Target, a CASTOR ACT domain-containing protein from Campylobacterales: MNLKLCNETFIIKRVDKNLKINLNNNIFCIVNEFDCLSLIEFASEHNTDKLKFRAFYIDNIFDFSQSGVLFEVLKPLKENNISVLVISAFSRDYIFVNELDYENAKNILKV

Starting binder, a 121-residue nanobody: QVQLVESGGGLVQAGGSLRLSCTASGYDEIFLEMAWYRQAPGKERELVAAITRSKNTGYADSVKGRFTISRDNTKNTVSLQMDSLKPEDTAVYYCNAVDLGLGTVRAEDFWGQGTQVTVSS

Predicted complex (target, then binder):
């Protein structure tokens, strides 16, 4: 299992579907949901009013031969009451946790 | 629909103590990250303390050592014990909960109505 760490810190926010968003290099992910836009952005020192998140990723580019790899990561986190948000992108699965749980999650996942 | 009900605000002398409480209701099994924010007149809302479902905590530097956040997961209640209160702690305090959905990019903020804390000199 190729579980790796992101060095970056993130914020996650929900914005109105009609809000004008300027695309820039601060945006990690946009999901155009039916009733809102969900954004994951890189955190800055000005985000003192937001909960912050850290991320792990599974580096499995184009390898779909191993089912359940994501489940093997998520199961121990769930069993330890660590909330997660997952983005399954083309090249990687990204697993986000509250930064306050990050060290605990690293220990649980032995990374 | 998640509803947050705050209590425990009021008027207190400098150096005194208050305990705020917030109960989340109206939800099925969801993973809530809970926090207290405050907003003083003419200022931006700021994070005061946060607690994860696994009970890891974080505090703003301005309250560290004076405030203690705790939670009861069986009652979905978060509390903020505020000791050694100062006039600059005067603000409306808001309970916040964030629902993190599994397998999606979804974070939904829920906010209480706010409870006033006033610290007289």
């Amino acid at each position: 299992m190729n579980l790796k760490l992101c060095n970056e810190t993130f914020i996650i926010k929900r914005v109105d579907k009609n809000l004008k968003i300027n695309l820039n290099n601060n945006i990690f992910c946009i999901v155009n949901e039916f009733d809102c836009l969900s954004l994951i952005e890189f955190a800055s020192e000005h985000n003192t009013d937001k909960l912050k998140f850290r991320a792990f990723y599974i580096d499995n580019i184009f390898d779909f031969s191993q089912s359940g790899v994501l489940f093997e990561v998520l199961k121990p986190l769930k069993e330890n009451n660590i909330s997660v948000l997952v983005i399954s992108a083309f090249s990687r699965d990204y697993i986000f946790v509250n930064e306050l749980d990050y060290e605990n999650a690293k220990n649980i996942l032995k990374v | 629909q998640v509803q947050l009900v705050e209590s425990g605000g009021g008027l207190v002398q400098a150096g005194g103590s208050l305990r705020l409480s917030c109960t989340a209701s109206g939800y099925d099994e969801i993973f809530l990250e809970m926090a207290w924010y405050r907003q003083a007149p003419g200022k931006e809302r700021e994070l005061v303390a946060a607690i994860t479902r696994s009970k890891n905590t974080g505090y703003a530097d301005s309250v560290k050592g004076r405030f203690t956040i705790s939670r009861d997961n069986t009652k979905n209640t978060v509390s903020l014990q505020m000791d050694s209160l100062k006039p600059e702690d005067t603000a409306v305090y808001y309970c916040n909960a964030v629902d993190l959905g599994l397998g999606t990019v979804r974070a939904e903020d829920f906010w209480g109505q706010g409870t006033q804390v006033t610290v007289s000199s």

The site combined hydrophobic strand residues (Ile12, Val31, Phe53, Leu85, Ile87) and nearby Leu51 with a more polar patch around Asn81, Ser83, Asn98 and the helix carrying Leu100 and Asp101. The nanobody started with CDR3 on the hydrophobic surface, CDR1 and CDR2 at the polar patch, and framework Tyr37 against target Asp49. Numbering is sequential along each chain and follows no antibody scheme. All structures and effects here are a model's predictions, plausible but never checked by experiment.

The first mutant was S54A, in CDR2. Ser54 had packed on target Asn81, shared a backbone hydrogen bond with it, and hydrogen-bonded to target Asp101. Computed binding went up, and this became the parent sequence. Alanine kept only the packing on Asn81, and the binder also lost some packing at Tyr37 and Ala107, so the contacts did not explain the gain.

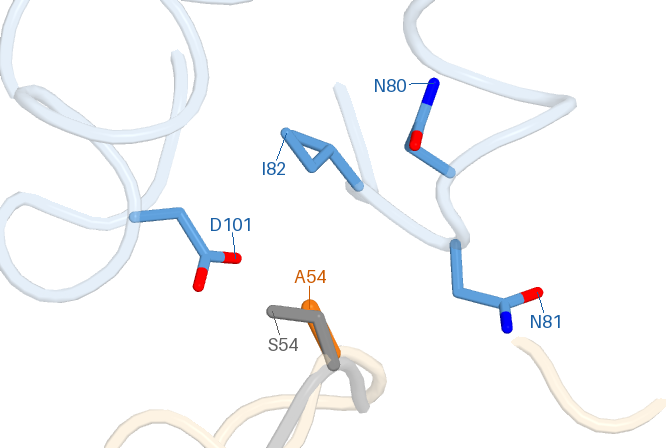
S54A beside target Asn81, Ile82 and Asp101, with the old side chain in gray, the new one in orange and target residues in blue. In every panel, a dashed line is a polar contact in that particular model; a bond that most other predictions lack is treated as absent in the text.

N56Y/V105T changed a CDR2 asparagine that hydrogen-bonded to target Asp101 and a CDR3 valine that rested on target Leu85. The mutant was predicted to bind worse and was dropped. Tyr56 gave up the Asp101 bond to pack on target Leu100 and Asn104 and hydrogen-bond to the latter, while Thr105 stayed on Leu85. Either losing a bond to the carboxylate or putting a hydroxyl beside a leucine could have been the cost.

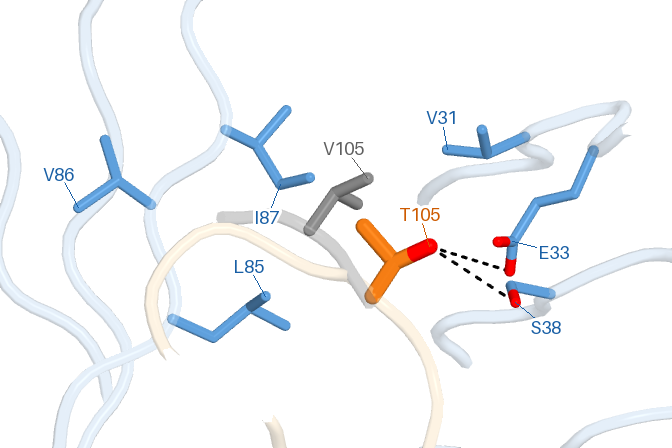
V105T with target Val31, Ser38, Leu85 and Ile87.

Next came A54G/L102P. Ala54 sat against target Asn81, whereas Leu102 in CDR3 had no lasting partner. Computed binding fell sharply, and the parent sequence stayed. The model could not place the mutant reliably, leaving no contacts to read. Glycine loosens a backbone and proline constrains it, so either loop may have lost its shape.

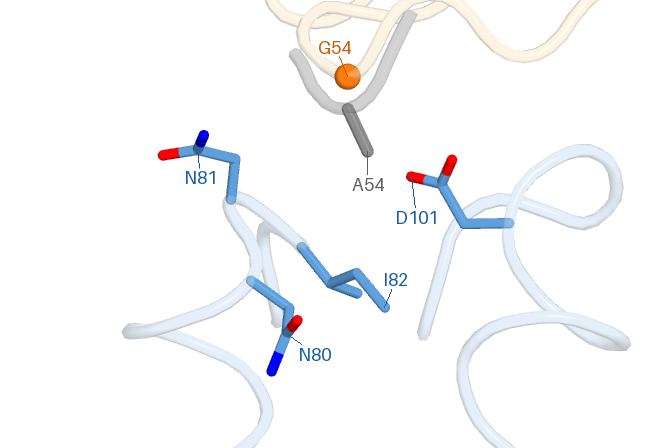
A54G near target Asn80, Asn81, Ile82 and Asp101.

In T57L/G103N, the CDR2 threonine had only grazed target Leu100, and the CDR3 glycine had made no consistent contact. Predicted binding went down, so neither mutation was kept. Leu57 still just grazed that leucine, and Asn103 found no partner. Elsewhere, binder Thr52 came off target Asn98 and binder Asp109 met target Lys50, which suggested an indirect effect on how the loops sat.

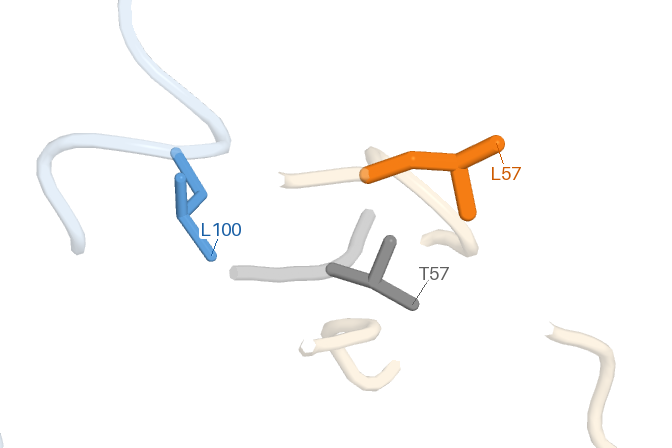
T57L next to target Leu100.

L100F replaced the binder's own Leu100, a CDR3 residue lying against target Phe53. Computed binding was essentially unchanged, and the parent sequence was retained. The phenylalanine also lay against Phe53, so in this setting the ring appeared to do the same job as the leucine.

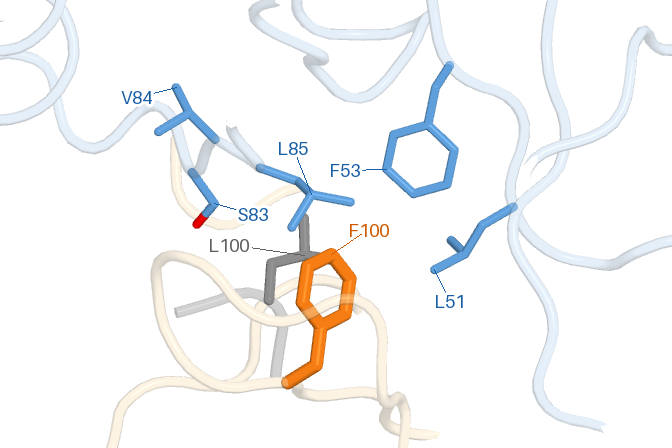
L100F among target Leu51, Phe53, Val84 and Leu85.

G58Q/V105E altered a CDR2 glycine at the edge of target Leu100 and the valine on target Leu85. The pair was predicted to bind about as well as the parent sequence and was not adopted. The nanobody shifted on the target: Gln58 packed on Leu100, Glu105 held no stable contact, and binder Ala54 moved from target Asn81 to Ile82. A carboxylate is a poor match for leucine, but gains elsewhere may have offset the lost packing.

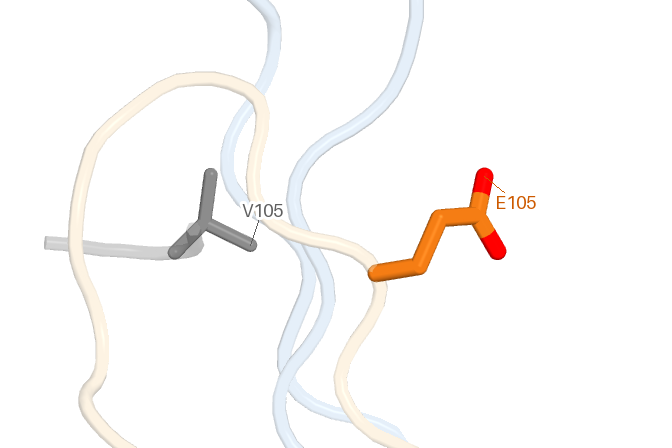
V105E with the old binder laid onto the new pose, and no target residue near enough to draw.

L100F/G101R/T104S changed CDR3 alone. Of the old residues, only Leu100 had a steady partner, target Phe53. Computed binding stayed level, leaving the parent sequence in place. Phe100 took over that contact, and neither Arg101 nor Ser104 engaged the target, consistent with an interface that had hardly changed.

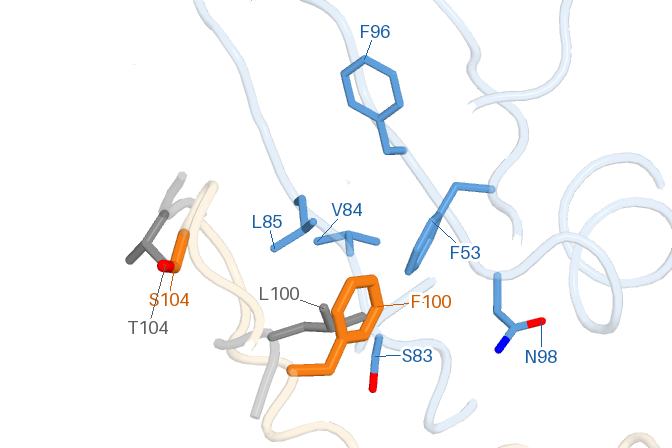
L100F and T104S with target Phe53, Ser83, Val84 and Leu85.

F31Y/T104V involved a CDR1 phenylalanine and a CDR3 threonine, neither in regular contact with the target. The prediction hardly moved, and the mutations were left out. Tyr31 brushed target Ser83, Val104 brushed target Val86, and binder Tyr37 regained its packing on target Asp49. These additions were probably too slight to matter.

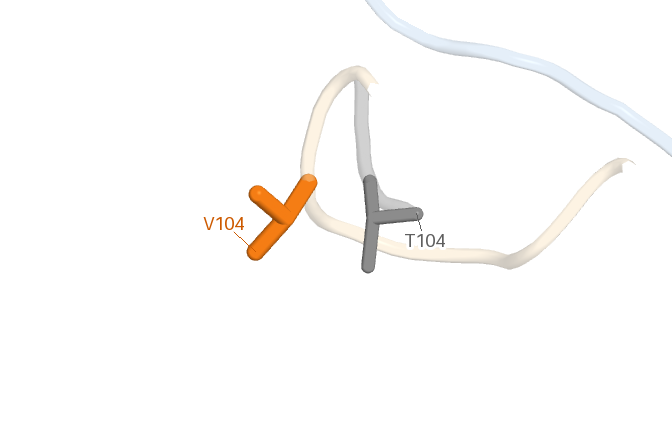
T104V, with no target residue close enough to be shown.

T52Y/R53N/G58Y fell entirely within CDR2. Thr52 had packed on target Asn98, Leu100 and Asp101 and hydrogen-bonded to Asp101. Arg53 lightly touched target Asn81 and Ser83, as Gly58 did Leu100. This mutant was predicted to bind far worse and was discarded. No dependable complex emerged. A tyrosine may not have fitted the threonine's snug polar position, though the other mutations could also have been responsible.

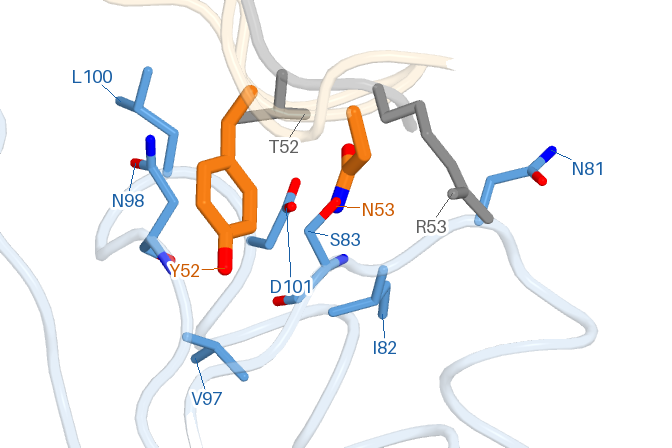
T52Y and R53N laid onto the earlier pose, near target Asn81, Ser83, Asn98, Leu100 and Asp101.

F31Y/G101D replaced CDR1 and CDR3 residues that had no persistent contacts. There was no real change in computed binding, and the parent sequence stood. Tyr31 again skimmed target Ser83, and the new aspartate skimmed target Val84. Binder Glu108 recovered a salt bridge to target Arg14, a reminder that an extra ion pair need not give a net gain.

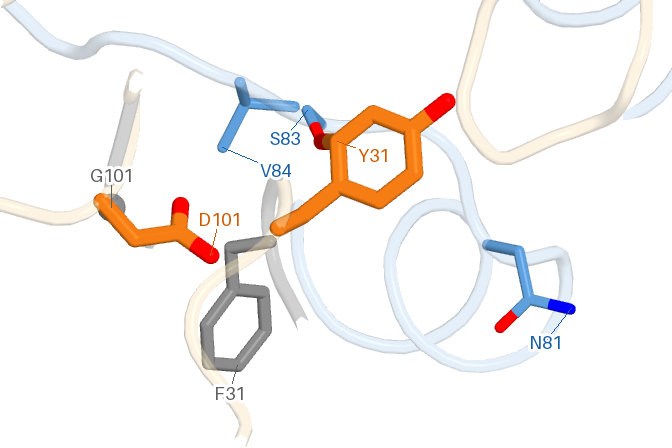
F31Y and G101D with target Asn81, Ser83 and Val84.

G101R/T104S/A107L changed three CDR3 residues, none of which held a steady contact in the parent sequence. It was predicted to bind better, and all three mutations were carried forward. Leu107 packed on target Ile12 and Phe53, and binder Val105 reached target Ile40. Arg101 had no stable partner, and Ser104 only grazed target Glu33 and Leu85. Since G101R/T104S had been neutral alongside L100F, the longer side chain reaching hydrophobic surface was a plausible explanation, but A107L was never tested alone.

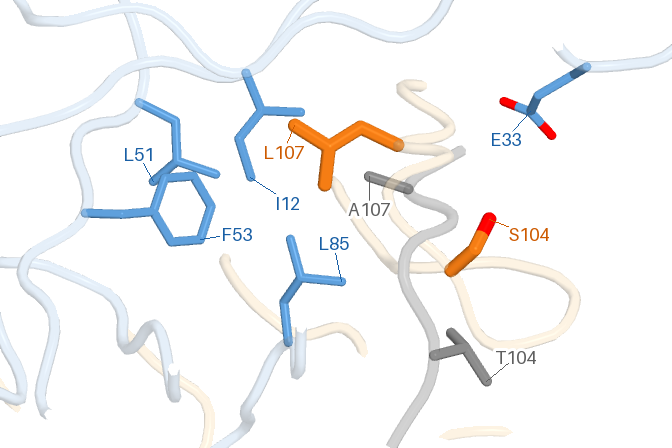
A107L and T104S with target Ile12, Glu33, Leu51, Phe53 and Leu85.

E33Q/L100F was made on that new parent sequence. Binder Glu33, in CDR1, packed on target Leu51 and hydrogen-bonded to target Asn98, while binder Leu100 now only brushed target Val84 and Leu85. Computed binding rose, making this the parent sequence. Gln33 kept the Asn98 bond, Phe100 packed on target Ile12, Phe53 and Leu85, and binder Leu107 added target Leu51. The previously neutral ring may have fitted better with Leu107 present. Removing a negative charge that had started out near target Asp101 may also have helped, and the two effects could not be separated.

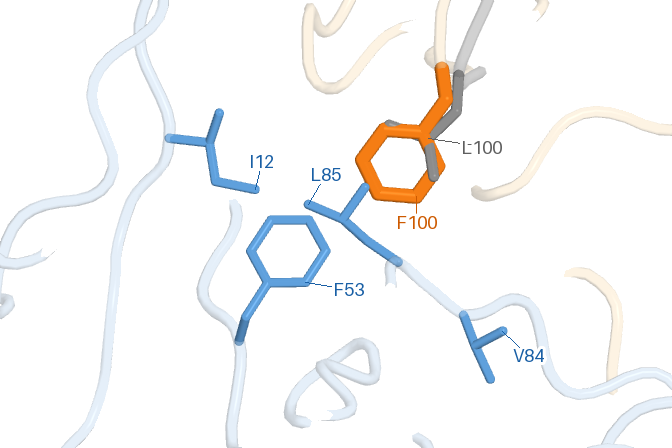
L100F with target Ile12, Phe53, Val84 and Leu85.

G58A/V105S/R106W followed. Gly58 barely reached target Leu100, and Val105 lay on target Val31, Ser38 and Leu85. Arg106 formed a salt bridge with target Asp35 and packed on target Cys36 and the like-charged Arg14. Computed binding dropped, and the mutant was set aside. Trp106 spread across the valine's former partners plus target Ile12, Ile40 and Ile87, while Ser105 moved to Arg14 and Ala58 packed on Leu100. The new packing apparently did not repay the losses, which included the salt bridge, binder Phe100's contact with Ile12 and binder Tyr37's bond to target Asp49.

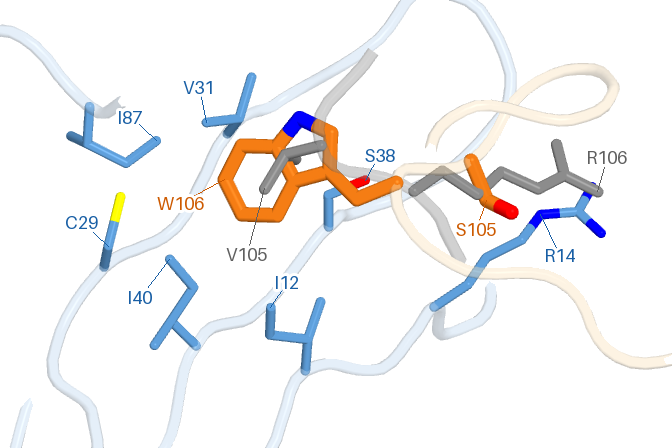
R106W and V105S with target Ile12, Arg14, Val31, Ser38, Ile40 and Ile87.

A54T/F100L/L107R changed the alanine that packed on target Asn81 and by now shared a backbone hydrogen bond with it. It also replaced the CDR3 pair covering target Ile12, Leu51, Phe53 and Leu85. Predicted binding fell steeply, so the parent sequence was kept. The mutant had no trustworthy placement. Charge on a hydrophobic surface, the missing ring and a branched side chain crowding Asn81 were all possible causes.

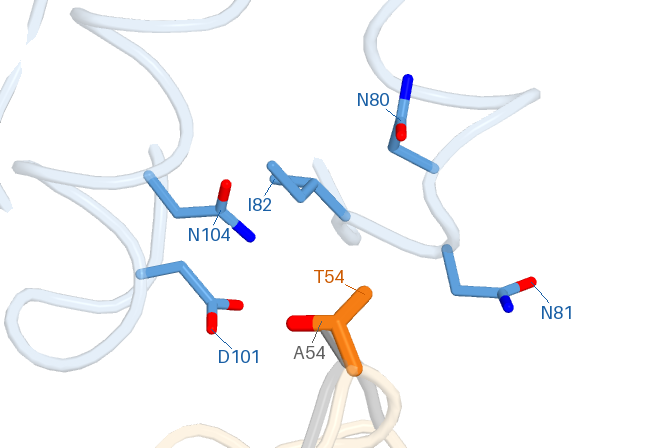
A54T laid onto the earlier pose, beside target Asn81, Ile82, Asp101 and Asn104.

In Q33K/R53N/A54D, Gln33 had hydrogen-bonded to target Asn98, and both Arg53 and Ala54 had leaned on target Asn81. The mutant was predicted to bind much worse and went no further. The model did not settle on a bound arrangement. The mutations may have disturbed the polar patch by rearranging nearby charges, for example by placing Asp54 near target Asp101, but none could be singled out.

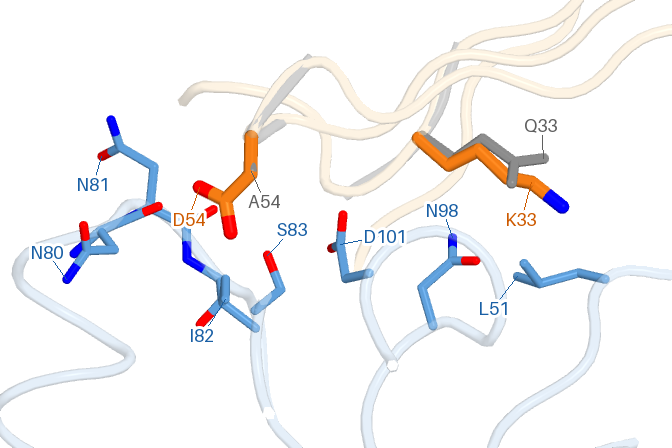
A54D and Q33K laid onto the earlier pose, with target Leu51, Asn81, Ser83, Asn98 and Asp101.

L32G/V105I replaced a CDR1 leucine touching target Leu51 and Ser83 and the valine on target Val31, Ser38 and Leu85. Computed binding went down, and the parent sequence remained. Ile105 kept the valine's partners and added target Ile40, but Gly32 only grazed Ser83. Binder Val98 also left Leu51, and binder Phe100 left target Ile12. Uncovering Leu51 may have been the cost, although the larger isoleucine could also have nudged CDR3.

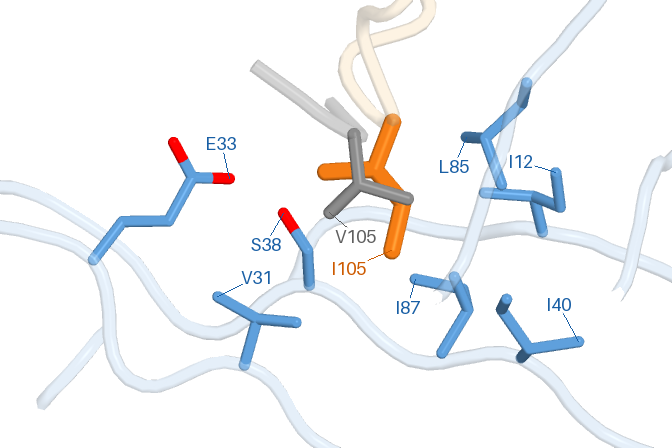
V105I with target Val31, Ser38, Ile40 and Leu85.

The best design overall carried E33Q/S54A/L100F/G101R/T104S/A107L and was predicted to bind far better than the starting nanobody, with a confidently modelled interface.

Its sequence: QVQLVESGGGLVQAGGSLRLSCTASGYDEIFLQMAWYRQAPGKERELVAAITRAKNTGYADSVKGRFTISRDNTKNTVSLQMDSLKPEDTAVYYCNAVDFRLGSVRLEDFWGQGTQVTVSS

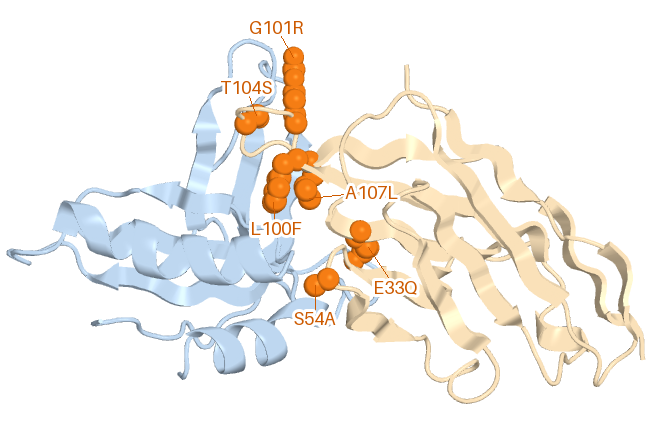
The whole final complex, with the target in pale blue, the binder in pale orange and side chains that differ from the start as orange spheres.

Against this target, the predictions favored hydrophobic CDR3 side chains over the strands. Binder Phe100 and Leu107 shared target Ile12 and Phe53, Val105 covered target Val31 and Leu85, and Leu32 and Val98 joined in around target Leu51. Polar residues suited the rim, where binder Arg101 and Arg106 paired with target Asp35 and Ser104 bonded to target Glu33 in the final model.

At the polar patch, they favored compact, uncharged residues: binder Ala54 against target Asn81, Thr52 and Asn56 hydrogen-bonding to target Asp101, and Gln33 bonding to target Asn98.

The predictions disfavored mutants with tyrosine at binder position 52 or 56, glycine, threonine or aspartate at 54, asparagine at 53, or lysine at 33. The same held for glycine at 32, proline at 102, tryptophan at 106, arginine at 107 and the T57L/G103N pair. All of these came in combinations, so each is a reason for caution whose individual cost remained unknown.